# Substitutions in a nanobody against a cation-transporting ATPase

The nanobody covers a glutamate-rich helical face and an adjoining strand edge on a cation-transporting ATPase from Pseudonocardiaceae. Its CDR1 and CDR2 loops lie against the helices, while CDR3 also runs along the strand. All structures and binding effects here are computed predictions, and none is an experimental finding.

Target sequence: MSTASYTVTGMTCQHCVASVTEEIGEIAGVTDVAVDLPTGAVTVTSDDEISPDAVRDAVHEAGYQLV

Starting nanobody: EVQLVESGGGVVQPGGSLRLSCAASGFLIRHHRMYWYRQAAGIERELIASINSRGRRRYVDSVKGRFTISRDNSENTMYLQMNSLRAEDTGLYYCARRKLEYYGGIVTLRKDLEYWGQGTLVTVSS

Modelled complex:
Amino acid sequence: MSTASYTVTGMTCQHCVASVTEEIGEIAGVTDVAVDLPTGAVTVTSDDEISPDAVRDAVHEAGYQLV
Amino acid sequence: EVQLVESGGGVVQPGGSLRLSCAASGFLIRHHRMYWYRQAAGIERELIASINSRGRRRYVDSVKGRFTISRDNSENTMYLQMNSLRAEDTGLYYCARRKLEYYGGIVTLRKDLEYWGQGTLVTVSS
């Protein structure tokens, strides 16, 4: 079990956060995602360590940017 | 409350076509990744297609080129166009959305929590 933290910019509303949360949840091995809207803080829990590139790609797929 | 209602299933000959519908209420499908799953007797439920909030479509190899996922945001309805149907496509078809929980500005998602419809039965037989 692995836990990693990220910051996402550009999320200004709840459905923005929903999209980011869902796309990160699509990454193979991810079991939990938590996103804090006011700060853009994202915590990802997974079976094994995941690539930061995979997280960046998921955030970009939702339409936002990883810091 | 989130509700999903599948329809459009039926009996069809091999090589035939069907279009399934997933009517959503309690949320707007344009903001979410939506999924189609199927379940044949004695087999675990299988993901077959998804469409994300930006319209990106994904399919498993067994249905690529035969099935098309789409949505109509104005009708809040997702569709699955199934062409060139085979006997192995027989099963109960479900639409689904991931379950999100909200706590004071924090949104959480857990892998195994989803909303499901009741399913619509597709039977491919001659």

Residues are numbered sequentially along each chain, without an antibody numbering scheme. Each mutant is made from and compared with the template, the best design up to that point.

(1) Arg98Trp replaces a CDR3 arginine that forms a salt bridge with target Glu26. Introduced into this binder, it is a predicted setback for binding. The tryptophan rests against target Glu22, Gly25 and Glu26, and binder Arg33 now pairs with Glu26. A bulky neutral ring probably suits this acidic patch less well than a positive charge.

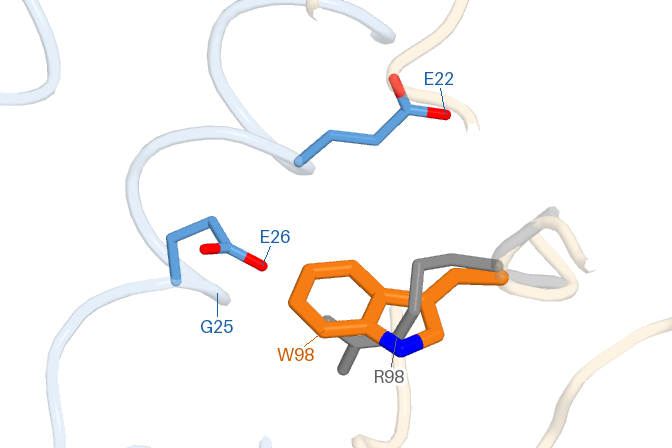
Arg98Trp beside target Glu22, Gly25 and Glu26, with the old side chain gray, the new one orange and target residues blue. These views use one predicted model apiece and draw its polar contacts as dashes; the discussion ignores those that don't recur across predictions.

(2) Gly105Arg adds a side chain where the CDR3 backbone hydrogen-bonds to that of target Leu37. With it included, the binder is expected to track the template closely. The arginine keeps that bond, touches target Pro38 and forms a salt bridge with target Asp36. The cost of ordering a flexible side chain may offset these contacts.

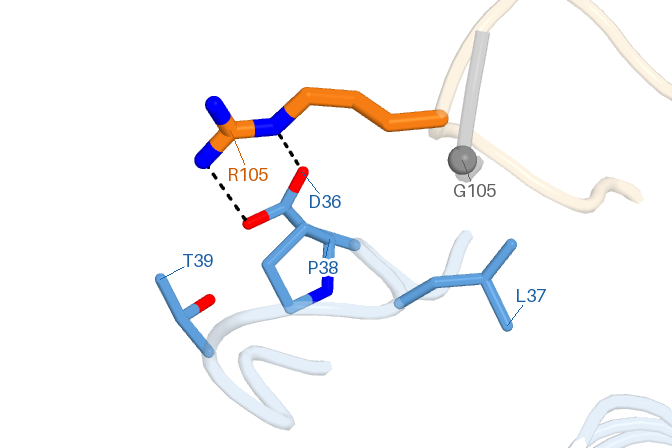
Gly105Arg with target Asp36, Leu37 and Pro38.

(3) Lys111Arg alters a CDR3 residue that lies against target Thr31 and shares a backbone hydrogen bond with it. The prediction is a gain in affinity, and the mutant becomes the template. Arginine preserves those contacts and adds a salt bridge to target Asp47, plausibly because it reaches farther than lysine.

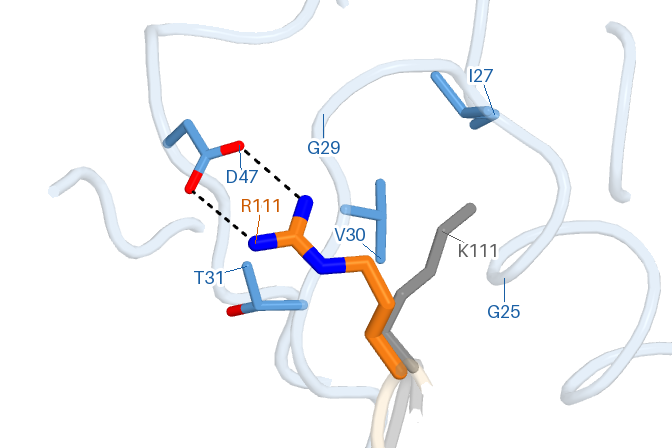
Lys111Arg with target Val30, Thr31 and Asp47.

(4) Ile29Val and His31Phe both fall in CDR1. Ile29 has no steady target contact, while His31 touches target His15 and hydrogen-bonds through its backbone to target Ser19. The pair is modelled as neutral for binding. Val29 likewise makes no steady contact, and Phe31 stays against His15 without the Ser19 bond, suggesting that either ring can serve.

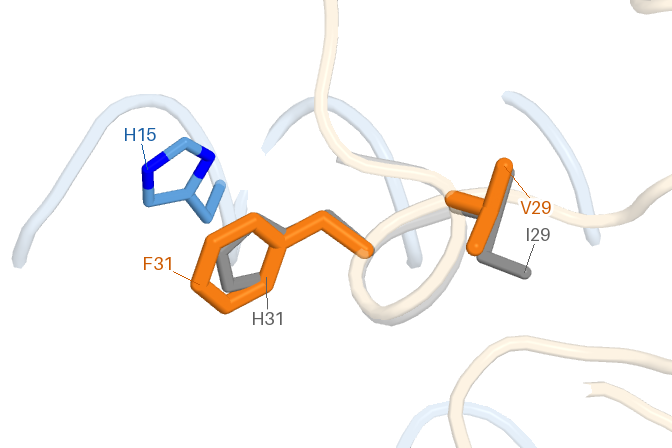
His31Phe and Ile29Val, shown with target His15.

(5) Arg33Tyr in CDR1 is combined with Arg111His in CDR3. Arg33 contacts target Glu22 and Glu26 and forms a salt bridge with target Glu23, as Arg111 does with target Asp47. Set against the template, this mutant is predicted to be a far weaker binder. Tyr33 still lies against the glutamates and His111 against target Thr31, but both salt bridges disappear. Lost charge pairing is the likely cause, although each substitution's share is unknown.

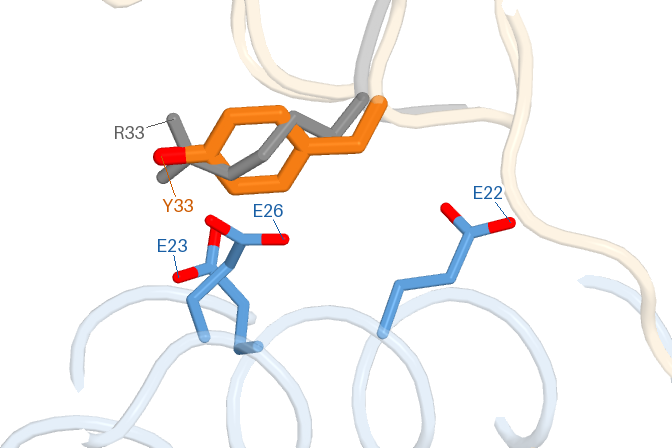
Arg33Tyr with target Glu22, Glu23 and Glu26.

(6) His31Phe now appears alone, at the CDR1 position touching target His15 and Ser19. In this binder it is computed to be a neutral change. Phenylalanine retains both the His15 contact and the backbone bond to Ser19, so the polar ring atoms of the binder's histidine seem dispensable.

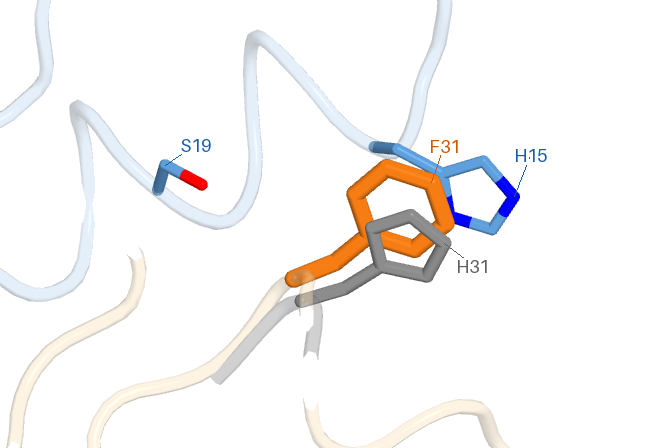
His31Phe with target His15 and Ser19.

(7) Leu100Arg changes a CDR3 leucine seated against Ala18, Thr21 and Glu22 on a target helix. As long as it is included, the binder is expected to fall far short of the template. Arginine keeps the Ala18 contact and forms a salt bridge with Glu22, but leaves Thr21, while binder His32 loses its hold on Glu22. The new charge pair apparently cannot repay the disruption of nonpolar packing and neighboring bonds.

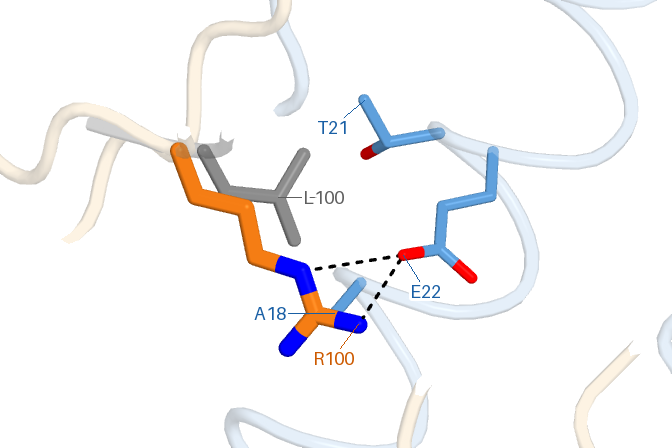
Leu100Arg with target Ala18, Thr21 and Glu22.

(8) Asn52Tyr replaces a CDR2 residue hydrogen-bonded to target Glu61, and Arg110Asp reverses a CDR3 charge paired with target Asp32. Together they are predicted to be highly unfavorable for binding. The mutant cannot be placed reliably on the target, so its contacts are unknown. Crowding by the tyrosine and repulsion between the aspartates are both possible.

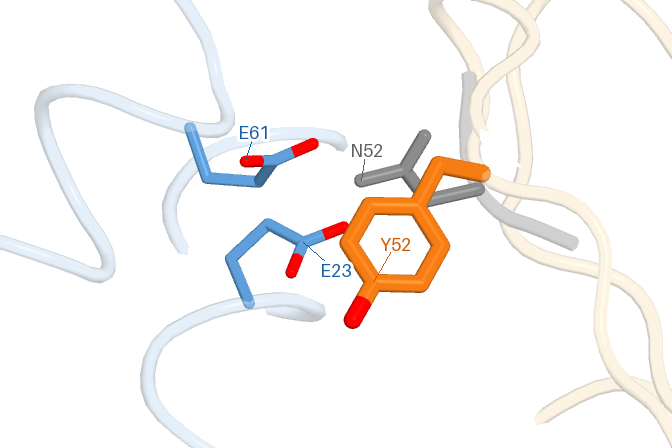
Asn52Tyr with target Glu23 and Glu61.

(9) Leu100Lys again replaces the CDR3 leucine against target Ala18, Thr21 and Glu22. Compared with the template, the mutant is modelled as a much weaker binder. Like arginine, lysine touches Ala18 and pairs with Glu22 but gives up Thr21. The shared result suggests that this spot needs a branched nonpolar side chain despite the nearby acid.

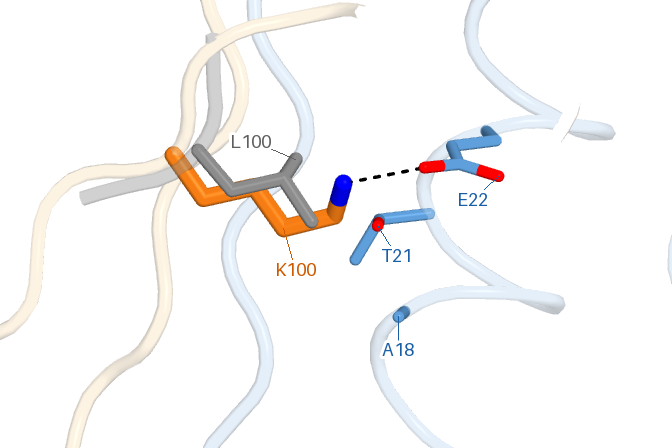
Leu100Lys beside target Ala18, Thr21 and Glu22.

(10) Glu114Tyr lies near the end of CDR3, where the glutamate has no steady target contact. Introduced here, it is a predicted improvement and is carried forward. Tyrosine makes no steady contact either, so direct contacts do not explain the gain. Removing a negative charge may ease repulsion from the acidic target.

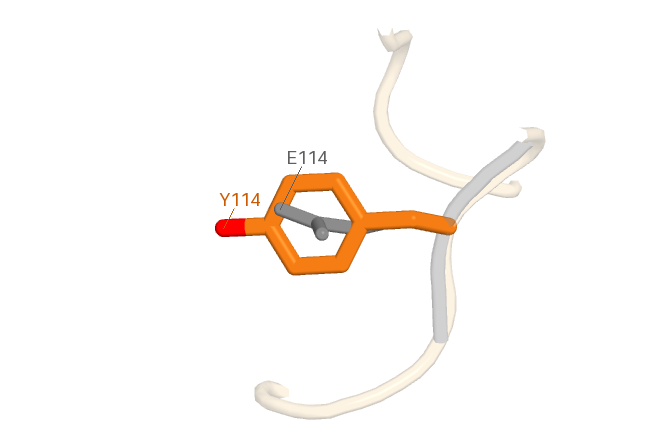
Glu114Tyr, with no target residue close enough to be drawn.

(11) Leu109Arg replaces a CDR3 leucine that nestles against target Thr21, Glu22 and Val33 and pairs with the Val33 backbone. With this substitution, the binder is expected to underperform the template by a wide margin. Arginine keeps the backbone pairing and hydrogen-bonds to the backbone of target Gly25, but loses the Glu22 contact. A charged group probably fits poorly between helix and strand.

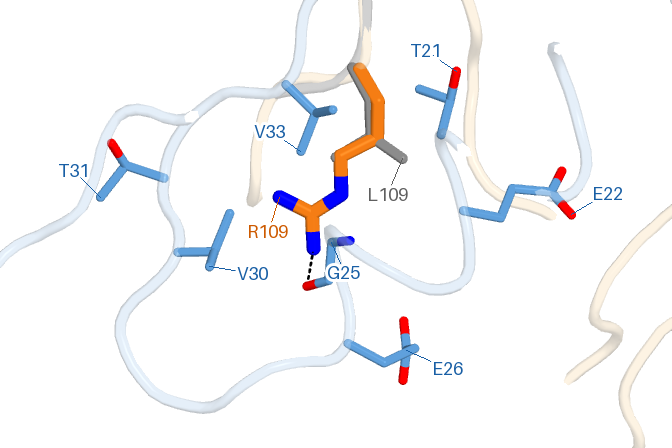
Leu109Arg with target Thr21, Glu22, Gly25 and Val33.

(12) Ser53Met removes a CDR2 hydroxyl bonded to target Ser19, while Gly105His alters the CDR3 glycine paired with target Leu37. The computed reading is no real difference in affinity. Met53 leans on target Ser19 and Glu23, and His105 hydrogen-bonds to target Asp36 and touches Pro38 beyond it. Binder Arg54 meanwhile leaves target Ala62 and Gly63, so gains and losses may cancel.

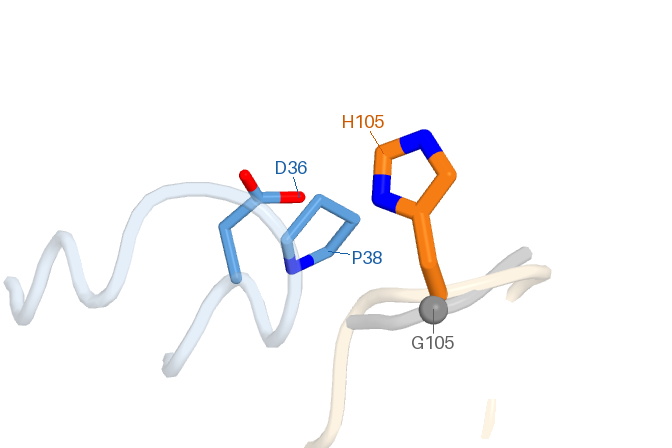
Gly105His with target Asp36 and Pro38.

(13) Tyr35Phe removes the hydroxyl from a CDR1 tyrosine that both touches and hydrogen-bonds to target Glu26. The substitution is predicted to be neutral for binding. The ring stays against Glu26 without the hydrogen bond, which therefore seems to contribute little.

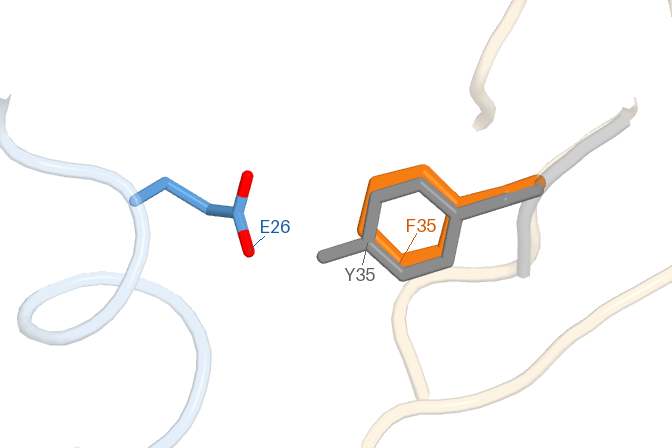
Tyr35Phe beside target Glu26.

(14) Tyr103Asp and Gly105Arg come together in CDR3, where Tyr103 has no steady target contact and Gly105 bonds to the backbone of target Leu37. Set against the template, this mutant is a stronger predicted binder, and both substitutions are kept. Arg105 again pairs with target Asp36 and touches target Pro38, while Asp103 makes no steady contact. Gly105Arg alone is neutral on an earlier template and Tyr103Asp is untested alone, so the gain cannot be assigned to either.

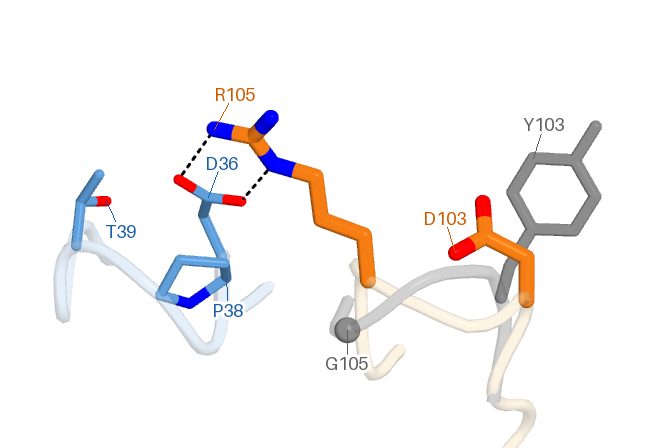
Gly105Arg and Tyr103Asp, shown with target Asp36, Pro38 and Thr39.

(15) Thr108Val exchanges a hydroxyl for a methyl group at a CDR3 position that only grazes target Val33. In this binder it is a modelled setback. Valine just brushes target Val33 and Ala34, and binder Leu100 loses contact with target Glu22. These small shifts do not clearly explain the loss.

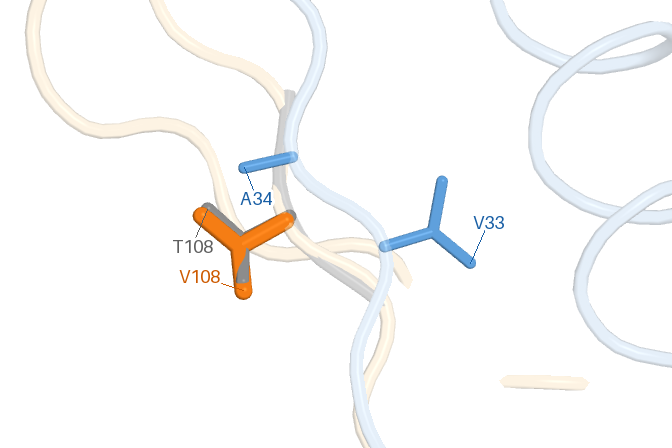
Thr108Val with target Val33 and Ala34.

(16) Arg110Ile replaces the CDR3 arginine that forms a salt bridge with target Asp32. With it included, the binder is expected to underperform the template. Isoleucine makes only glancing contact with target Thr31 and Asp32, so the missing charge pair is the likely cause.

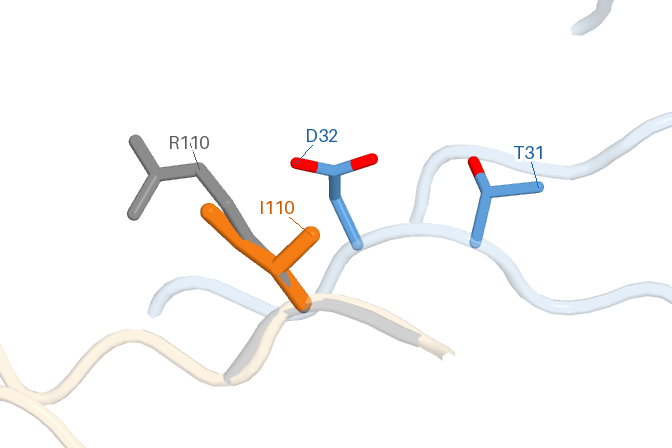
Arg110Ile with target Thr31 and Asp32.

(17) Leu109Tyr puts an aromatic ring in place of the CDR3 leucine against target Thr21, Glu22 and Val33. The prediction is a loss in affinity. Tyrosine reaches target Asp32 and hydrogen-bonds to the backbone of target Gly25 but, like arginine, gives up Glu22. Leucine's size and shape probably fit better, and the absence of charge may explain why tyrosine costs less than arginine.

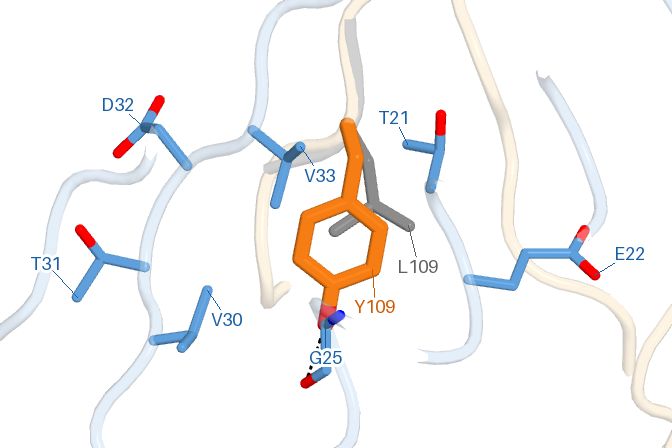
Leu109Tyr with target Thr21, Gly25, Asp32 and Val33.

The best design overall is mutant 14, which carries Tyr103Asp, Gly105Arg, Lys111Arg and Glu114Tyr. It is predicted to bind far better than the starting nanobody, and its interface is modelled with confidence.

Final sequence: EVQLVESGGGVVQPGGSLRLSCAASGFLIRHHRMYWYRQAAGIERELIASINSRGRRRYVDSVKGRFTISRDNSENTMYLQMNSLRAEDTGLYYCARRKLEYDGRIVTLRRDLYYWGQGTLVTVSS

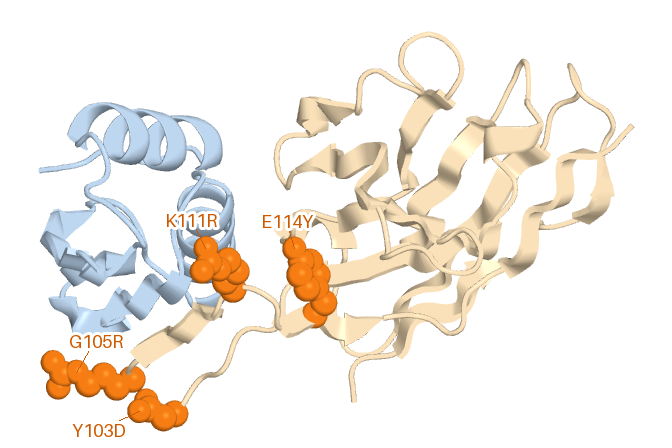
The final complex, with the target pale blue, the binder pale orange and the side chains that differ from the start as orange spheres.

The predictions favor a binder whose CDR3 backbone pairs along the target from Thr31 to Leu37, with leucines at binder positions 100 and 109 against the helix. Around this core they favor arginines facing target acids: Arg98 with Glu26, Arg110 with Asp32, Arg111 with Asp47 and, less certainly, Arg33 with Glu23. They also prefer threonine to valine at binder position 108, tyrosine to glutamate at 114, and Asp103 together with Arg105, for reasons the contacts leave unclear. Binder positions 31 and 35 tolerate phenylalanine. The substitutions to avoid are those that remove the charge-paired arginines, place a positive charge at 100 or 109, or put a bulky ring at 109, even when a new salt bridge or hydrogen bond results.